Scientist: The target is UPF0213 protein SH2523 from Staphylococcus haemolyticus: MAKHYVYIVKCKDNSLYTGYTTNVEARIATHNAGKGAKYTKTRRPVVLVYQEMFSSKSEAMRREYEIKTFSRQQKLKMIEER

The starting antibody Fv, numbered sequentially along each chain, is: VH: QVQLQQWGAGLLKPSETLSLTCAVYGGDFDDARWSWIRQPPGKGLEWIGEIFSDGAANYNPSLKSRVTMSVDTSKNQFSLKVSSVTAADTAVYFCAREEDEYDYFDVWGKGTTVTVSS VL: QSVLTQPPSASGTPGQRVSISCSGSSSNFGSSRVWWYQQLPGTAPKLLIFDNGKRPSGVPDRFSGSKSGTSASLAISGLRSEDEADYYCAALDISLFTFVFGTGTKVTVL

A model of the two together, with the target as the first chain:
Amino acid sequence: MAKHYVYIVKCKDNSLYTGYTTNVEARIATHNAGKGAKYTKTRRPVVLVYQEMFSSKSEAMRREYEIKTFSRQQKLKMIEER
Amino acid sequence: QVQLQQWGAGLLKPSETLSLTCAVYGGDFDDARWSWIRQPPGKGLEWIGEIFSDGAANYNPSLKSRVTMSVDTSKNQFSLKVSSVTAADTAVYFCAREEDEYDYFDVWGKGTTVTVSS
Amino acid sequence: QSVLTQPPSASGTPGQRVSISCSGSSSNFGSSRVWWYQQLPGTAPKLLIFDNGKRPSGVPDRFSGSKSGTSASLAISGLRSEDEADYYCAALDISLFTFVFGTGTKVTVL
Repeated sequence: MAKHYVYIVKCKDNSLYTGYTTNVEARIATHNAGKGAKYTKTRRPVVLVYQEMFSSKSEAMRREYEIKTFSRQQKLKMIEER
Repeated sequence: QVQLQQWGAGLLKPSETLSLTCAVYGGDFDDARWSWIRQPPGKGLEWIGEIFSDGAANYNPSLKSRVTMSVDTSKNQFSLKVSSVTAADTAVYFCAREEDEYDYFDVWGKGTTVTVSS
Repeated sequence: QSVLTQPPSASGTPGQRVSISCSGSSSNFGSSRVWWYQQLPGTAPKLLIFDNGKRPSGVPDRFSGSKSGTSASLAISGLRSEDEADYYCAALDISLFTFVFGTGTKVTVL
């Protein structure tokens, strides 16, 4: 059964980047190889600090967009409460 | 600098399938989400859907039953199909890149005019 | 259907300030992010404002944006003839998971 993830990485400049993937480990490696996203290319290395698993792609993507609207403080609270 | 080139058949009859392709140059295909957006003559913009390089897609619910998007990662291309077209599907169709943090459409194709005859 | 409502037109003379409103609902403005696009005749839209009030590189500071509650505004100060275009706000409707564009405003420079 396919699993869907929303994740947050912490970048070199301490900024937070939110994404979606079906394989978190592989996606983090892609970011650190400079092939992941425009935002993370110049802010490597990145470190995983949060993930949330869903059984549905639709639910995961909705959650990703929701988290992207959060303030930095809201995201930091999520990371702490994991 | 990322550039988008798009093509496809511009004149269709009712019930045919609209098929458009967009090629991505000058950037990594994996670093963004790829959208189709349309604009009927004299009207506003309507988002059709988006697709990731891994083939995951999200569609506008008003069109979802008739829309399919796909990717060809070997060619850095993504495509749109709209089945069972009617005159209401007459529009200029744009492909666009969705920026990965703020989700705005930062690079656009030049548009493809699609006319569905009555 | 989710709708962002804009006035159909706005006008001003060169040098004036023109403001364009954009009204939404809690579902499409619940994200707290609004985008503004400029569309010159016969061309694709161009991003003017993101994240409510930020300008991408190359957009003059005479373009400004703001958002409060379910309402947003684009202002053009020092209006120039090249600003004559259609302007669209946009937002993500989270309940529908759909990018929604406003109804559009045609700006005319008199």

Colleague: All structures and effects on binding here are computed, and none is measured.

Scientist: What does VH D100E do?

Colleague: This CDR-H3 aspartate lies against target Y17 and A37 and hydrogen-bonds to the backbone of K38 and Y39. With glutamate, predicted binding is essentially unchanged, so the starting design remains our reference. The longer side chain hydrogen-bonds to target Y17 and forms a salt bridge with R27, but giving up those backbone bonds may cancel the gain.

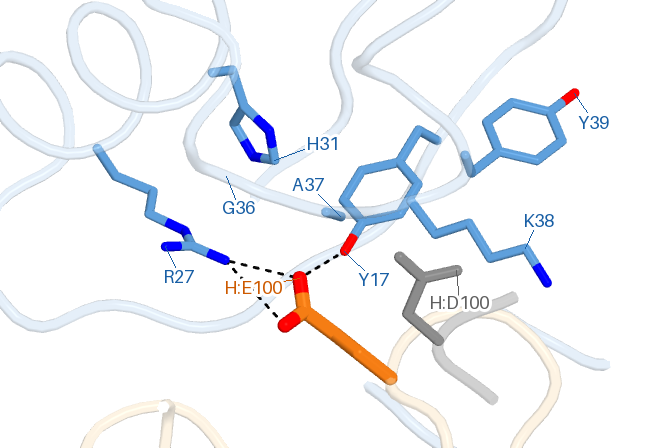
VH D100E near target Y17, R27, K38 and Y39, with the old side chain gray, the new one orange and target residues blue. Dashes in these pictures mark polar contacts in a single prediction; the text counts only contacts that most of the models share.

Scientist: And within the combination VH F52M/D100E/E101F?

Colleague: The added sites, VH F52 and E101, touch target M61 and Y39 respectively. The modelled interface improves slightly, and this mutant becomes the reference. VH M52 meets target Y20, VH E100 again reaches target Y17 and R27, and VH F101 rests against target Y17 and Y39. A ring plausibly suits those tyrosines better than a charge, though its share cannot be isolated.

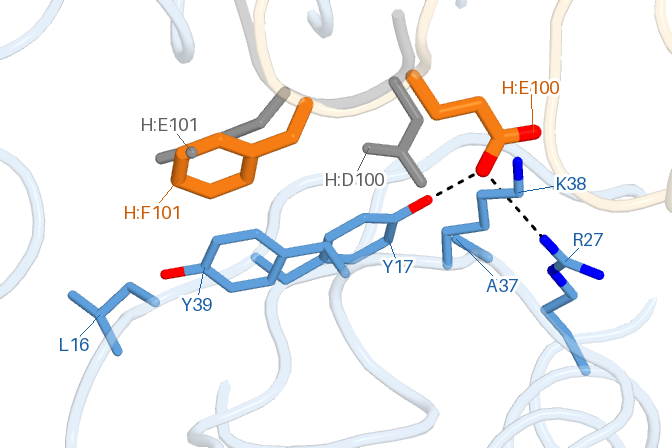
VH D100E/E101F with target Y17, R27 and Y39.

Scientist: What about VL R33H/I94L?

Colleague: The arginine only grazes target K68, and the isoleucine T69. Predicted affinity increases slightly, and both mutations are kept. Histidine hydrogen-bonds to the backbone of target K68, while leucine settles against Y65. Either contact could help, as could removing a positive charge near a lysine.

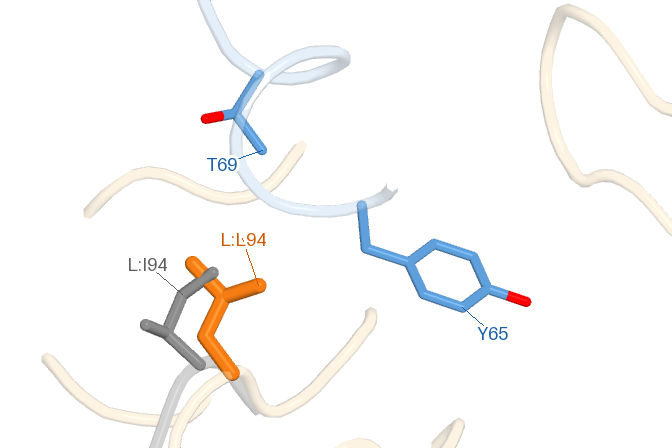
VL I94L with target Y65 and T69.

Scientist: Suppose VH G55E comes with VL L92I/F99L.

Colleague: The glycine scarcely reaches target K57, and both VL residues lean on target Y65. The modelled interface deteriorates, so the reference stands. The new VL side chains still touch that tyrosine, and the VH E55 backbone bonds to target K57. However, VH E98 and D103 lose their contacts with target Y65, suggesting that its surroundings are disturbed.

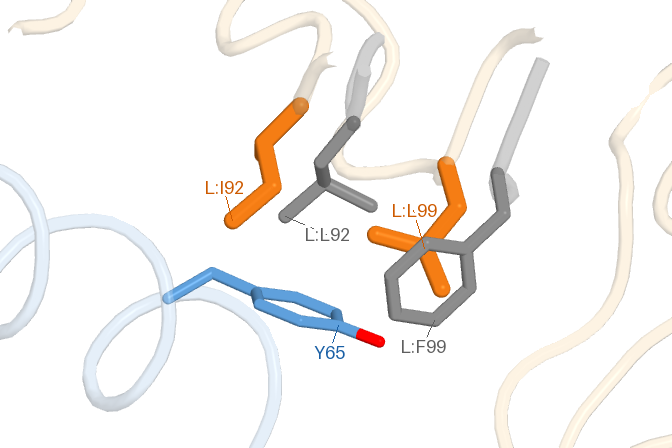
VL L92I/F99L with target Y65.

Scientist: How does VH D30S fare?

Colleague: This CDR-H1 aspartate makes only marginal contact with target R27. Predicted binding stays about level, and the mutation is not adopted. Serine finds no steady partner, which may explain the lack of effect.

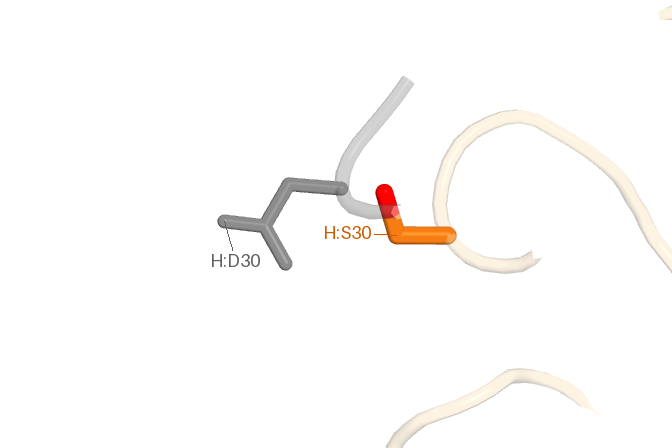
VH D30S, with no target residue near enough to draw.

Scientist: What happens with VL F97V?

Colleague: The phenylalanine, in CDR-L3, sits against target R62. Predicted affinity increases, making this the reference. Valine touches both target R62 and Y65, while VH N58 gains contact with target M61 and VL L94 with target R62. The smaller hydrophobic side chain probably lets neighbouring residues fit more closely against this helix.

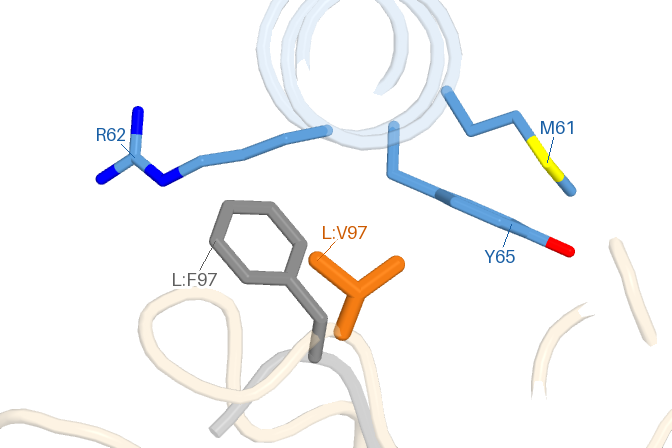
VL F97V with target M61, R62 and Y65.

Scientist: And VH A56T together with VL L92V?

Colleague: The CDR-H2 alanine just brushes target Y20 and K57, and the leucine contacts Y65. There is a slight improvement in predicted binding, and both carry forward. Threonine makes fuller contact with target Y20 and K57, perhaps filling space that alanine leaves open. Valine retains target Y65, and VL V97 now reaches target M61, so either mutation may contribute.

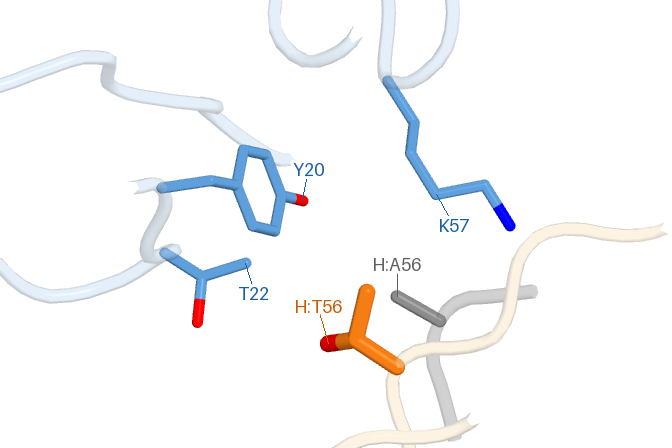
VH A56T with target Y20, T22 and K57.

Scientist: What if VH M52F restores the phenylalanine, alongside VL D51N?

Colleague: The methionine lies against target Y20, while the CDR-L2 aspartate has no stable target contact. Predicted affinity decreases slightly, and neither is kept. The ring touches target Y20 and M61, and the asparagine remains unengaged. VH R33 and E50 lose their hydrogen bonds to target Y65, which may outweigh the added packing.

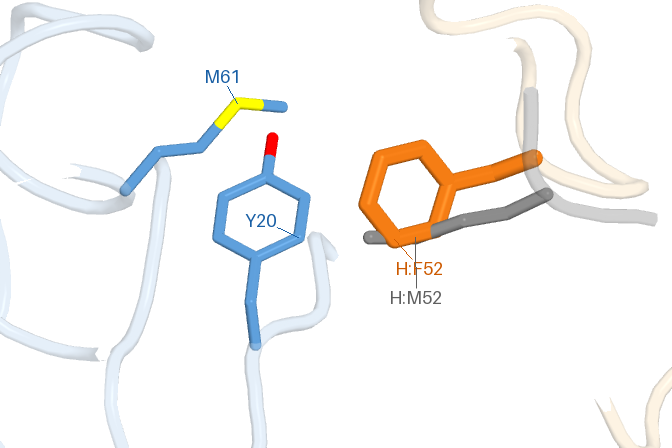
VH M52F with target Y20 and M61.

Scientist: What comes of VL S31R/V92L?

Colleague: The serine skims target T69, and the valine rests on Y65. Predicted binding is reduced, leaving the reference as it is. Arginine likewise only skims target T69, leucine stays on Y65, and VH E100 loses its packing against target Y17. The contacts at the mutated sites do not explain the decline.

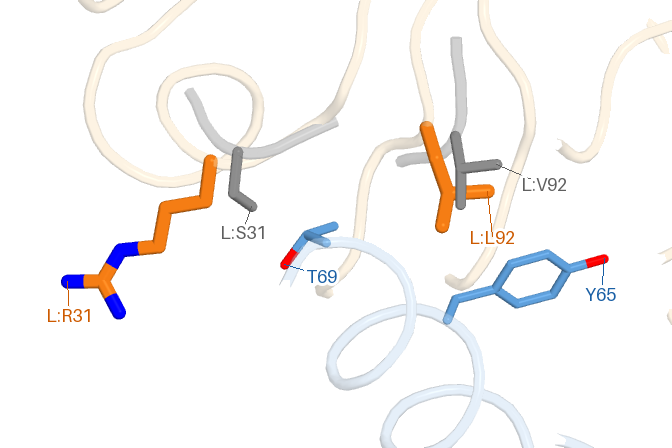
VL S31R/V92L with target Y65 and T69.

Scientist: How about VH R97W/F101M?

Colleague: The arginine sits near the like charge of target K38, and the phenylalanine spans Y17 and Y39. The modelled interface is about as good as before, so the reference holds. Tryptophan lies against target K38, and methionine keeps both tyrosines. Relieving repulsion ought to help, but losing the phenylalanine ring or rearranging CDR-H1 contacts may offset that.

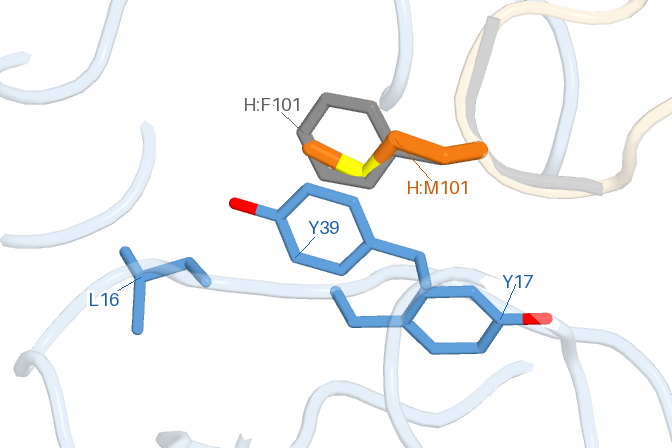
VH F101M with target L16, Y17 and Y39.

Scientist: What does VH D30S do on the present reference?

Colleague: The aspartate now lightly touches target R27, K35, G36 and A37. Predicted affinity increases, and serine is adopted. It hydrogen-bonds to the backbone of target K35, while VH D31 gains packing against target K38. The mutations kept since the earlier D30S mutant may have positioned this loop where a small polar side chain is useful.

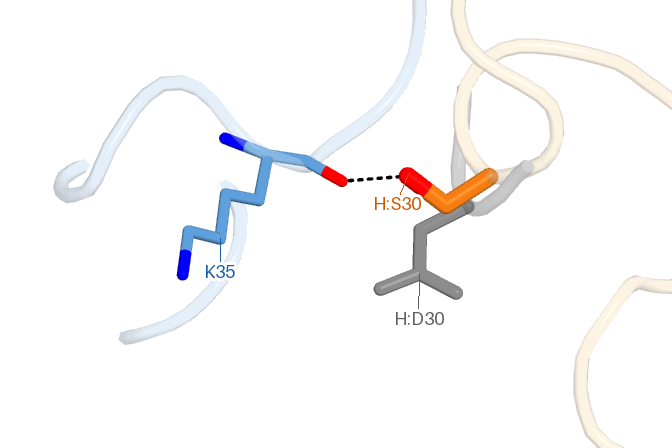
VH D30S with target K35.

Scientist: And VL V92Y?

Colleague: The valine contacts target Y65. Predicted binding shows no real change, and valine stays. The new ring also contacts target Y65, so there appears to be room for it. VL L94 gains contact with target R62, but VH R33 loses its bond to target Y65 and VH D31 lets go of target K38, possibly an even trade.

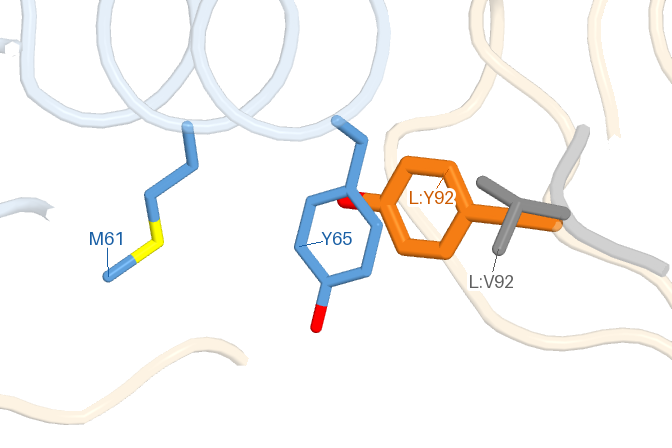
VL V92Y with target M61 and Y65.

Scientist: What follows from VH E99Y/F101W with VL L94E?

Colleague: The glutamate hardly reaches target Y39, the phenylalanine lies on Y17 and Y39, and the leucine on Y65 and E66. The modelled interface deteriorates sharply, and the mutant is dropped. Its placement on the target is too uncertain to describe new contacts. Larger rings might crowd CDR-H3, or VL E94 might repel target E66, but both ideas are conjecture.

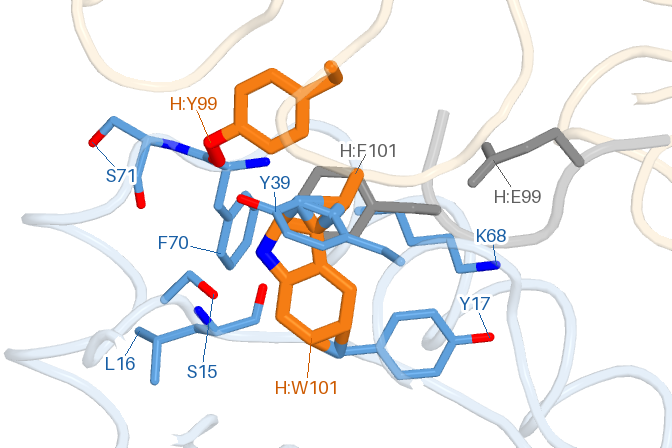
VH E99Y/F101W with target Y17, Y39 and K68.

Scientist: What about pairing VH A57T with VL S31R?

Colleague: The alanine's backbone hydrogen-bonds to target K57, and the serine grazes T69. Predicted binding is slightly improved, so both join the reference. Threonine preserves the backbone bond, arginine now forms a salt bridge with target E66, and the VL L94 and S95 backbones bond to target R62. The arginine may be useful only when it finds an acidic partner, though neither mutant containing it isolates its effect.

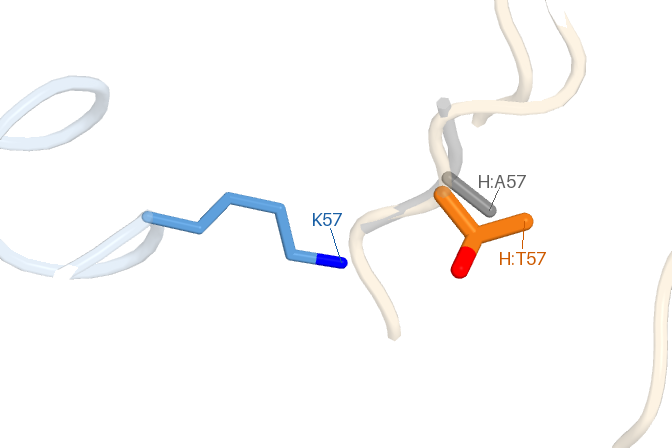
VH A57T with target K57.

Scientist: And VH D28F with VL H33Q/V92I?

Colleague: The aspartate forms a salt bridge with target K41, the histidine bonds to the K68 backbone, and the valine touches Y65. Predicted affinity is about the same, and the reference is retained. Phenylalanine lies against target K35, glutamine has no steady partner, and isoleucine keeps target Y65. New contacts, including a hydrogen bond from VH D54 to target T22, may compensate for those lost.

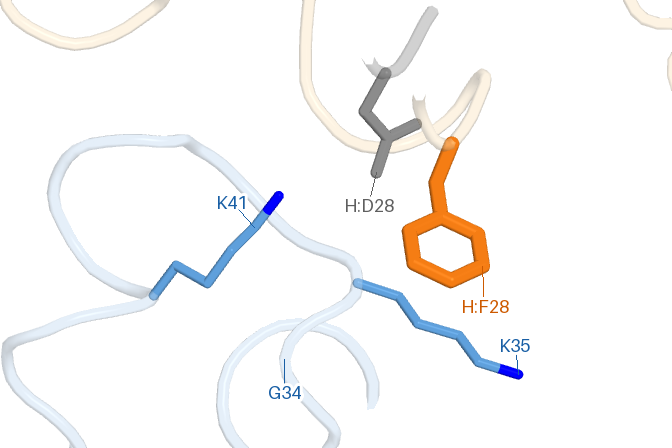
VH D28F with target G34, K35 and K41.

Scientist: Which design comes out best overall?

Colleague: It carries VH D30S/F52M/A56T/A57T/D100E/E101F and VL S31R/R33H/L92V/I94L/F97V. Predicted binding is greatly improved over the start, and the interface is modelled with confidence. Its sequence is: VH: QVQLQQWGAGLLKPSETLSLTCAVYGGDFSDARWSWIRQPPGKGLEWIGEIMSDGTTNYNPSLKSRVTMSVDTSKNQFSLKVSSVTAADTAVYFCAREEEFYDYFDVWGKGTTVTVSS VL: QSVLTQPPSASGTPGQRVSISCSGSSSNFGRSHVWWYQQLPGTAPKLLIFDNGKRPSGVPDRFSGSKSGTSASLAISGLRSEDEADYYCAAVDLSLVTFVFGTGTKVTVL

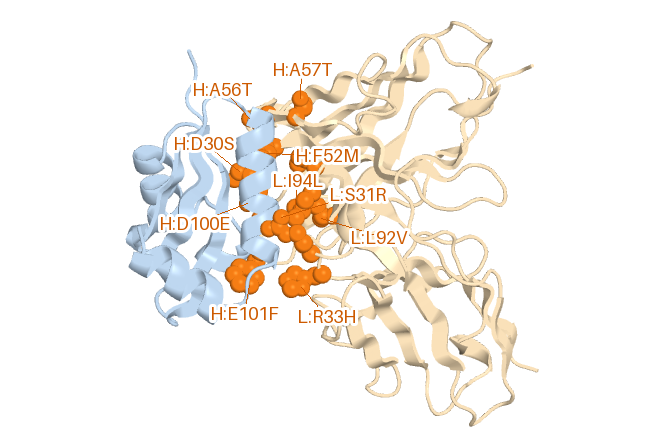
The whole final complex, with the target pale blue, the binder pale orange and side chains that differ from the start as orange spheres.

Scientist: So what does this target want from a binder?

Colleague: The predictions favor surrounding target Y65 with hydrophobic side chains at VL 92, 94, 97 and 99, plus hydrogen bonds from VH R33, E50 and E98. Valine is preferred to phenylalanine at VL 97, whereas VL 92 tolerates a ring. Other target tyrosines take packing partners too: VH F101 for Y17 and Y39, and VH M52 and T56 for Y20.

Around these, the favored design matches charges. Acids at VH 28 and 31 meet target K41, VH E100 meets target R27, and VH D103 meets target K68, while arginines at VH 33 and VL 31 meet target E64 and E66 respectively. Serine is favored at VH 30 when it can reach the target K35 backbone.

The predictions argue against combining bulkier rings at VH 99 and 101 with an acid at VL 94. They also discourage trading away hydrogen bonds to target Y65, since no mutant that loses one improves on its reference.